# Swapping side chains on a nanobody against an Hpt domain protein

The target is an Hpt domain-containing protein from Butyrivibrio: MTIDSLRAFGANVDEGLERCMGMEDFYIEMIELGISDERFEDLGTCLQEENLDGAFEAVHALKGVIGNLSLTPLYETINELTEHLRSRDKMDYKPLYDKLISQRKAIQDLG

The starting nanobody, numbered sequentially along its chain, is: QVQLQESGGGLVQAGGSLKLSCTASGLRFFFFKAGWFRQIARKKREFVASINGSSGATNYLDSVKGRFIISRDDAKNTLYLQMNSLKPEDTAVYYCAATLDNDATESSSYWSYWGQGTQVTVSS

In silico complex, binder last:
């Protein structure tokens, strides 16, 4: 995982590095920490069980984590999930969840 | 790996003061939401205070406002809780906590990293 590979993925690396005071290795370590968050799996479990309260709590926490890391593609997917779950919409969440997990895997494969 | 370590707890008489410290490895407090929780035996961890990583904005439990001051020293990567005008009901184990989620709520379940705690005992 490099700054160049994160930029090619679509991360706003200029914003992310600014938040990390220009410390590239620190920013990369924080991304690795954030994409390892267990709430990615908790979200999936809650959605499969139709536990929308738990799903909202999980995705809302991920929104804060991913937003702080400037991971724009994931943030957009998470934000869409968050707004549907805030309203407790009864819908098929699988397409959005699968997209999120695919985006996470793409970052994991950079490292 | 992230590690948090509290210090500064102890026994103090009501009306007294203590200053808690929390040192960290594997994270920098300027980037994380950081805070203090406390736990009285057999109860859930109670939010005490937080400081936002980027903005430096602080938030406090109503019952400690004006008595407790959260701060941090970014050069030393250390979080502090200055506790003044202590009361017997402040007796608890105090935990340092942190999360990448700068919007984390006062619920302990949204906080990712925890220290082992330091005992504060306020005698009447």
């Amino acid at each position: 995982m490099t700054i160049d590979s994160l930029r090619a993925f679509g991360a706003n690396v200029d914003e992310g590095l600014e938040r990390c005071m220009g410390m590239e290795d620190f920013y990369i370590e924080m991304i690795e920490l954030g994409i390892s968050d267990e709430r990615f799996e908790d979200l999936g479990t809650c959605l499969q069980e139709e536990n929308l309260d738990g799903a909202f709590e999980a995705v809302h926490a991920l929104k804060g984590v991913i937003g702080n890391l400037s991971l724009t593609p994931l943030y957009e997917t998470i934000n869409e999930l968050t707004e549907h779950l805030r309203s407790r919409d009864k819908m098929d969440y699988k397409p959005l969840y699968d997209k999120l997990i695919s985006q996470r895997k793409a970052i994991q494969d950079l490292g | 790996q992230v590690q948090l370590q509290e210090s500064g707890g102890g026994l103090v008489q009501a009306g007294g003061s203590l200053k808690l410290s929390c040192t960290a490895s594997g994270l920098r407090f300027f980037f994380f939401k950081a805070g203090w929780f406390r736990q009285i035996a057999r109860k859930k961890r109670e939010f005490v205070a937080s400081i936002n990583g980027s903005s430096g904005a602080t938030n406090y439990l109503d019952s400690v406002k004006g008595r407790f001051i959260i701060s941090r020293d970014d050069a030393k990567n250390t979080l502090y809780l200055q506790m003044n005008s202590l009361k017997p009901e402040d007796t608890a184990v105090y935990y340092c906590a942190a999360t990448l989620d700068n919007d984390a709520t006062e619920s302990s379940s949204y906080w990712s990293y925890w220290g082992q705690g330091t005992q504060v005992t306020v005698s009447s």

Every structure here, and every verdict on binding, is computed rather than measured.

Round 1 swaps S to Y at binder position 109, which is predicted to boost binding. In the CDR3 loop, the serine only grazes target R39. The tyrosine rests against target R39, E57 and A58, hydrogen bonds to D42, and makes a backbone hydrogen bond to R39. A long ring with a polar tip seems to suit this charged patch, and the variant becomes the current lead.

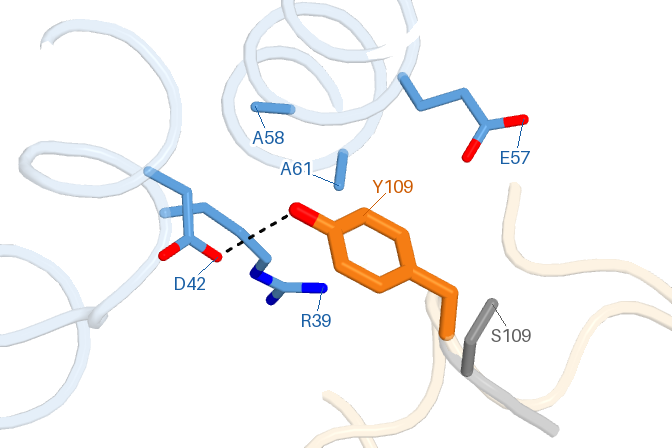
S to Y at position 109 beside target R39, D42, E57 and A58, with the old side chain gray, the new one orange and target residues blue. Throughout, dashed lines are the polar contacts of just the one model drawn; the text goes by what most predictions agree on, which may be fewer bonds.

In round 2, introducing Y to I at position 110 and S to V at position 112 produces a large predicted loss in binding. Binder Y110 had hydrogen bonded to target H60, and binder S112 to target R39. Neither greasy replacement can bond through its side chain, a likely cost. I110 gains a backbone bond to target R39, but neighboring Y109 loses its own.

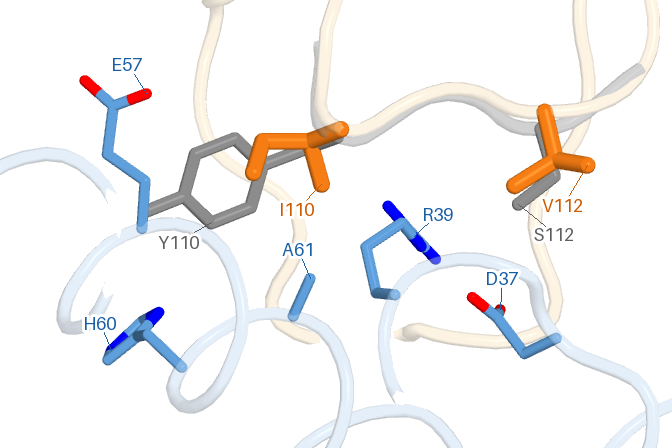
Y to I at position 110 and S to V at position 112, near target R39, H60 and A61.

Round 3 combines R to Y at position 28 with D to K at position 101, leaving the nanobody far worse at binding in the model. In the current lead, R28 in CDR1 touches target F26, and D101 in CDR3 lies against target G64. The variant has no reliable pose, so neither swap can be singled out.

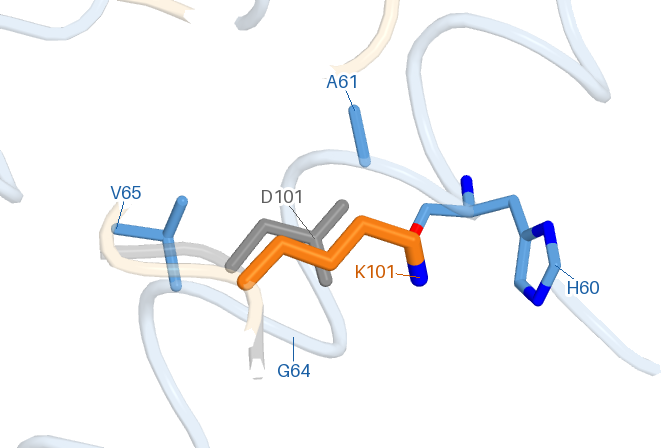
D to K at position 101, near target H60, A61, G64 and V65.

Here is the call for round 4, F to Q at position 30 with Y to L at position 113: predicted binding is down. Binder F30 nestles among target C20, M21, M23 and F26, whereas glutamine just brushes M21. Binder L113 keeps the tyrosine's contact with target L33, so suspicion falls on putting a polar side chain in F30's oily patch.

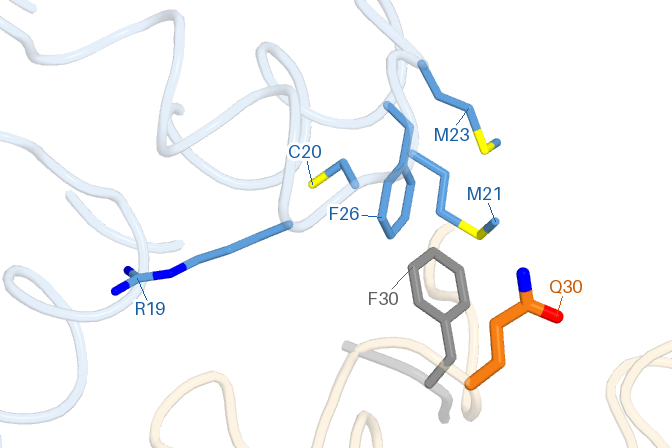
F to Q at position 30, near target C20, M21, M23 and F26.

Round 5 tries S to R at position 54, and modelled binding drops. This CDR2 serine has no lasting contact, while the arginine hydrogen bonds to the backbone of target R19. However, binder F30 loses target M23 and F26, and binder F31 loses target R19. The new bond apparently fails to pay for the disturbed packing.

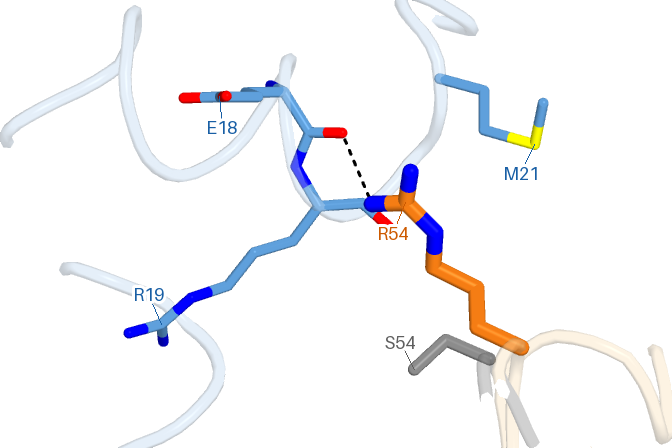
S to R at position 54 near target E18, R19 and M21, with the old binder laid onto the new pose.

Round 6 pairs Y to S at position 109 with Y to D at position 110, and the prediction is strongly unfavorable. Both replacements make backbone bonds to target R39, but the tyrosines' contacts with target D42, E57, A58, H60 and A61 vanish. Short side chains probably cannot span this surface. Binder F31 also loses its backbone bond to target N68.

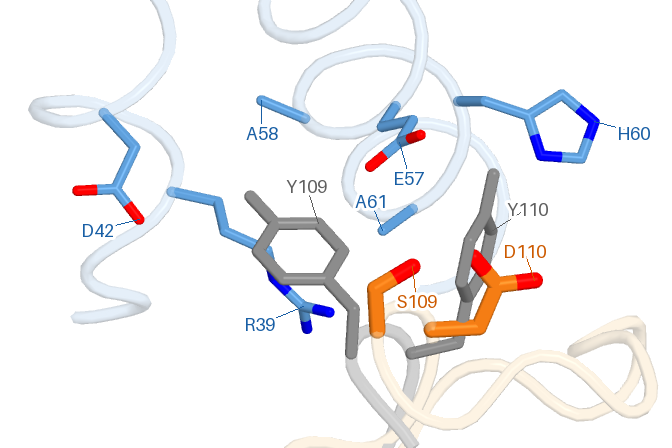
Y to S at position 109 and Y to D at position 110, near target R39, D42, E57 and H60.

In round 7, D to K at position 101 with S to W at position 112 is predicted to compromise binding severely. The original residues meet target G64 and R39, respectively, and the variant cannot be placed with confidence. Both replacements are bulkier and one reverses a charge, but no contacts are available to identify the cause.

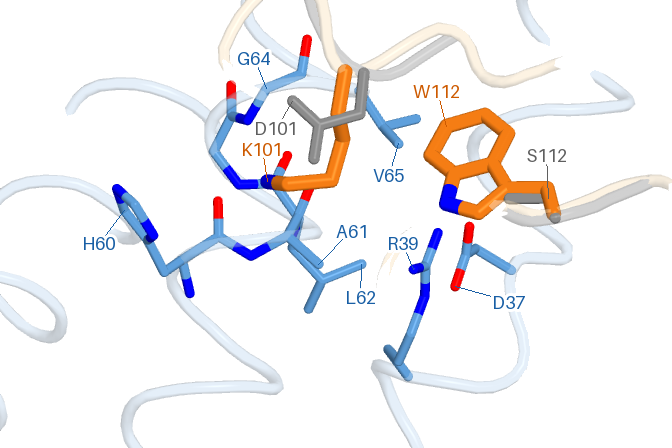
D to K at position 101 and S to W at position 112, laid onto the earlier pose near target D37, R39 and G64.

Introduced into the current lead in round 8, L to R at position 100 produces a large loss in computed binding. The leucine sits against target V65 and makes a backbone bond to target N68. With arginine, no dependable pose emerges, suggesting that this spot suits a compact, nonpolar side chain.

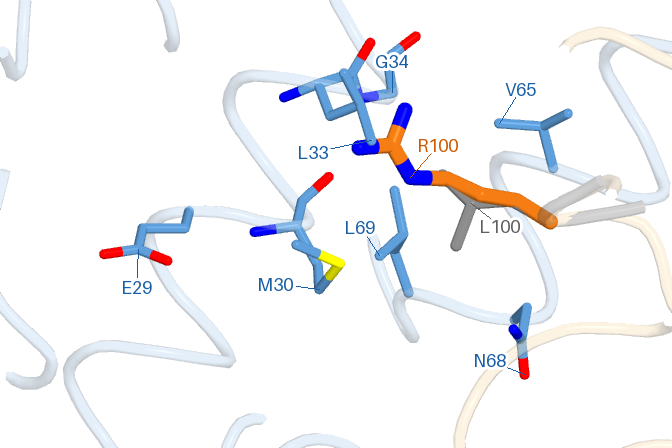
L to R at position 100, laid onto the earlier pose near target L33, V65 and N68.

Round 9 swaps F to E at position 31 and S to W at position 112, leaving predicted binding far weaker. Binder F31 normally touches target R19, C20, F26, M30, N68 and L69, while the variant has no convincing placement. Burying a charge in that largely oily pocket is plausibly costly, though the tryptophan may share the blame.

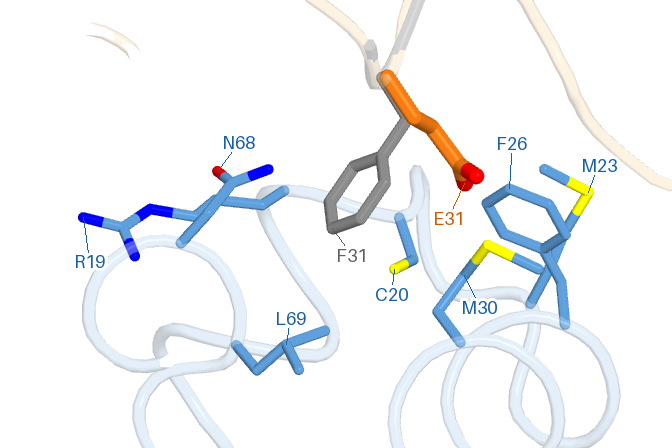
F to E at position 31, laid onto the earlier pose near target F26, M30, N68 and L69.

For round 10, D to Y at position 101 with N to L at position 102, the computed call is that binding is down. Binder position 101 still touches target G64, but position 102 trades a hydrogen bond to target N68 for a glancing contact. Binder F30 and F31 shed the same contacts as in round 5, which may explain the decline.

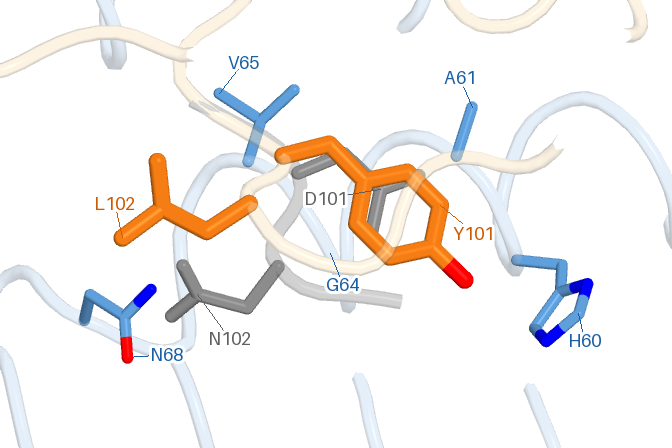
D to Y at position 101 and N to L at position 102, near target G64, V65 and N68.

Round 11 tries Y to F at position 113, and modelled binding holds about steady. Either ring leans on target L33, so the hydroxyl seems dispensable here. The current lead keeps its tyrosine.

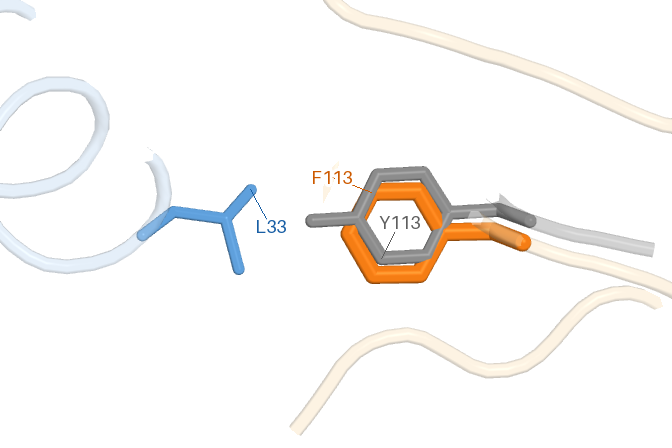
Y to F at position 113, beside target L33.

Round 12 swaps F to N at position 30, and the prediction is strongly unfavorable. Of the ring's contacts with target C20, M21, M23 and F26, only a faint touch on M21 survives, and binder F31 loses its backbone bond to target N68. This lone swap supports the suspicion from round 4 that the patch prefers a large hydrophobic partner.

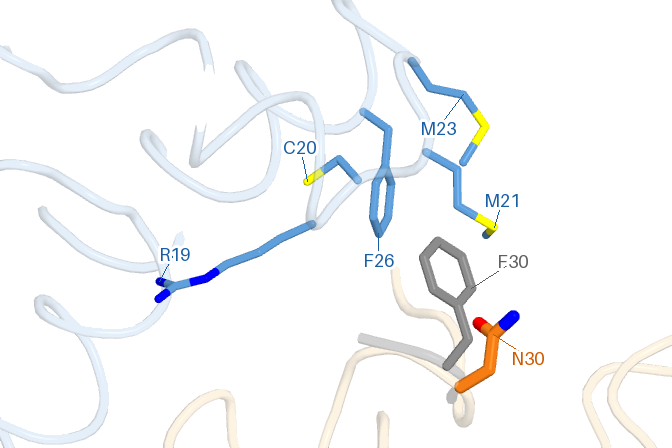
F to N at position 30, near target C20, M21, M23 and F26.

In round 13, W to Y at position 111 with S to N at position 112 is predicted to improve binding. The tryptophan has no consistent contact, and the tyrosine only skims target R39. Where the serine hydrogen bonded to R39, the asparagine lies against it and bonds to target D37. Binder Y110 also gains a backbone bond to R39. A modest polar side chain may fit well at 112, though the swaps are not tested separately. Both join the current lead.

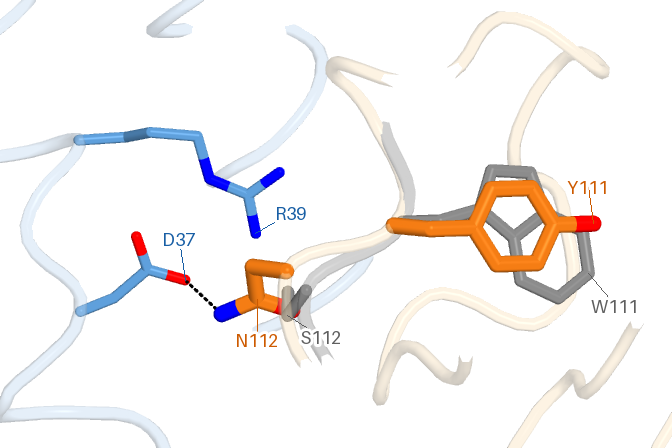
W to Y at position 111 and S to N at position 112, near target D37 and R39.

Round 14 introduces T to S at position 105 and Y to F at position 113, producing a predicted loss in binding. Neither residue at 105 holds a target contact, and the ring at 113 still meets target L33, so local contacts do not explain the result. Elsewhere, binder Y110 gains a hydrogen bond to target E57 but loses packing against H60, while binder F31 and Y109 lose their bonds to target N68 and D42.

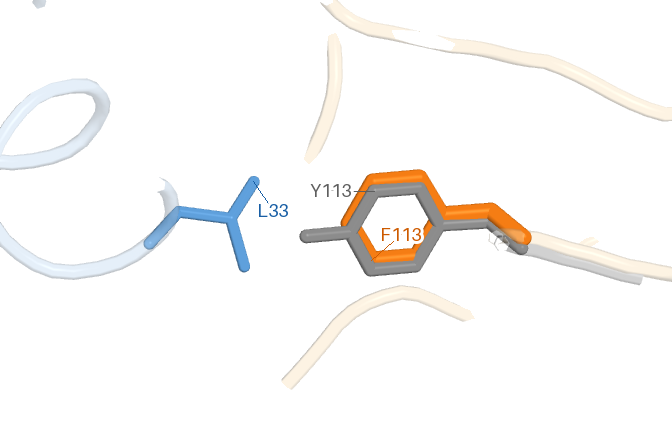
Y to F at position 113, with target L33.

Round 15 combines S to R at position 54 with N to L at position 102, leaving the nanobody better at binding in the model. Unlike the serine, R54 reaches the target, hydrogen bonding to N68 and lying along R19 despite their like charges. Binder L102 settles against target N68, which the asparagine by now scarcely reaches. Both swaps join the current lead. Each featured in an earlier loss, so their value seems to depend on each other, on the changes at 111 and 112, or both.

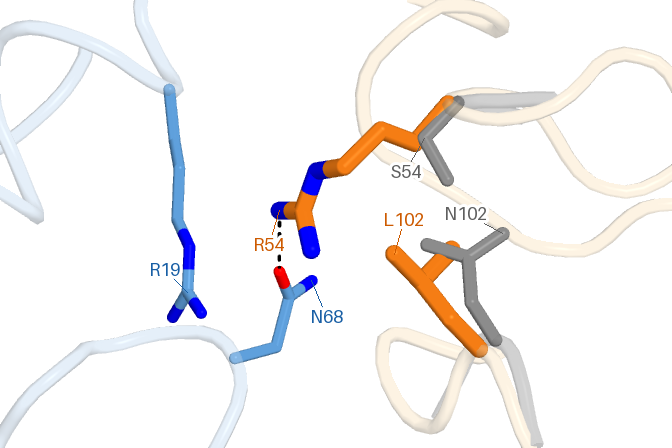
S to R at position 54 and N to L at position 102, near target R19 and N68.

The call for round 16, F to E at position 31 with D to Q at position 101, is that predicted binding is sharply down. The current lead fills the pocket around target F26 and M30 with F31 and touches target G64 with D101, but the variant finds no trustworthy pose. Glutamate at 31 is again a suspect, though never tested alone.

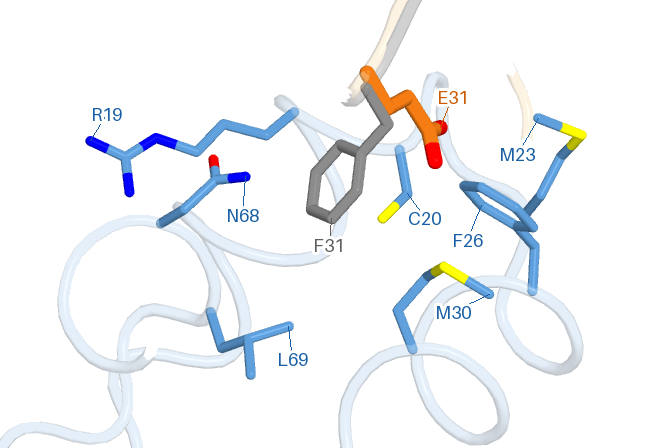
F to E at position 31, laid onto the earlier pose near target R19, F26, M30 and N68.

Round 17 tries L to Y at position 100, and modelled binding drops steeply. The leucine's contacts with target V65 and N68 give way to an uncertain pose. Since both tyrosine and arginine fare badly here, the site probably resists extra bulk or polarity.

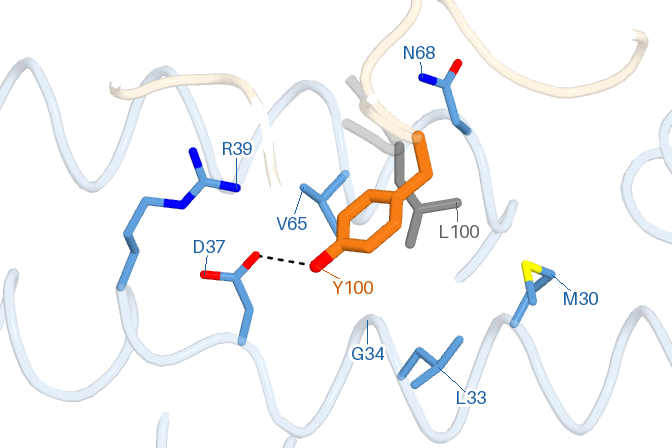
L to Y at position 100, near target M30, L33, V65 and N68.

The best design is the lead from round 15, carrying R54, L102, Y109, Y111 and N112, and it is predicted to bind far better than the start, with a confidently modelled interface: QVQLQESGGGLVQAGGSLKLSCTASGLRFFFFKAGWFRQIARKKREFVASINGRSGATNYLDSVKGRFIISRDDAKNTLYLQMNSLKPEDTAVYYCAATLDLDATESSYYYNYWGQGTQVTVSS

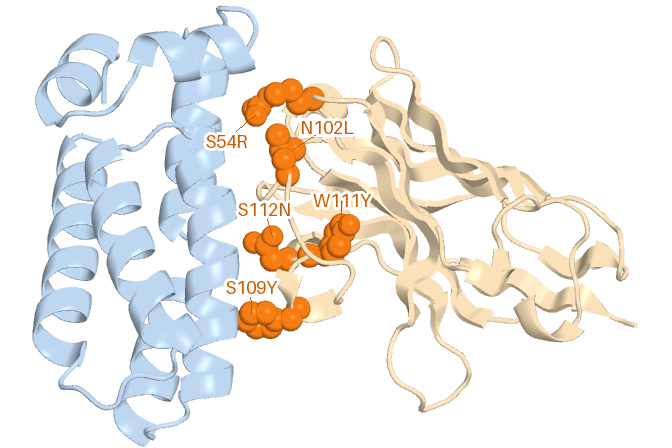
The final complex, with the target pale blue, the binder pale orange and side chains that differ from the start as orange spheres.

The predictions favor a binder with a hydrophobic center: F30 and F31 on the patch around target M21, F26 and M30, and a compact L100 against target V65, with backbone bonds from F31 and L100 to target N68. Binder F32 and a ring at 113 cover target L33.

At the charged edge, they favor tyrosines at binder positions 109 and 110, reaching target R39, D42 and H60, and a small polar N112, alongside Y111, bonding to target D37. Binder R54 and L102 add contacts around target N68, but are favored only as a pair in this later design.

They argue against polar replacements at binder position 30, bulkier or charged ones at 100, and giving up the tyrosines at 109 and 110. Glutamate at 31, greasy or bulky residues at 112 and replacements for D101 also look risky, although that evidence comes entirely from paired swaps.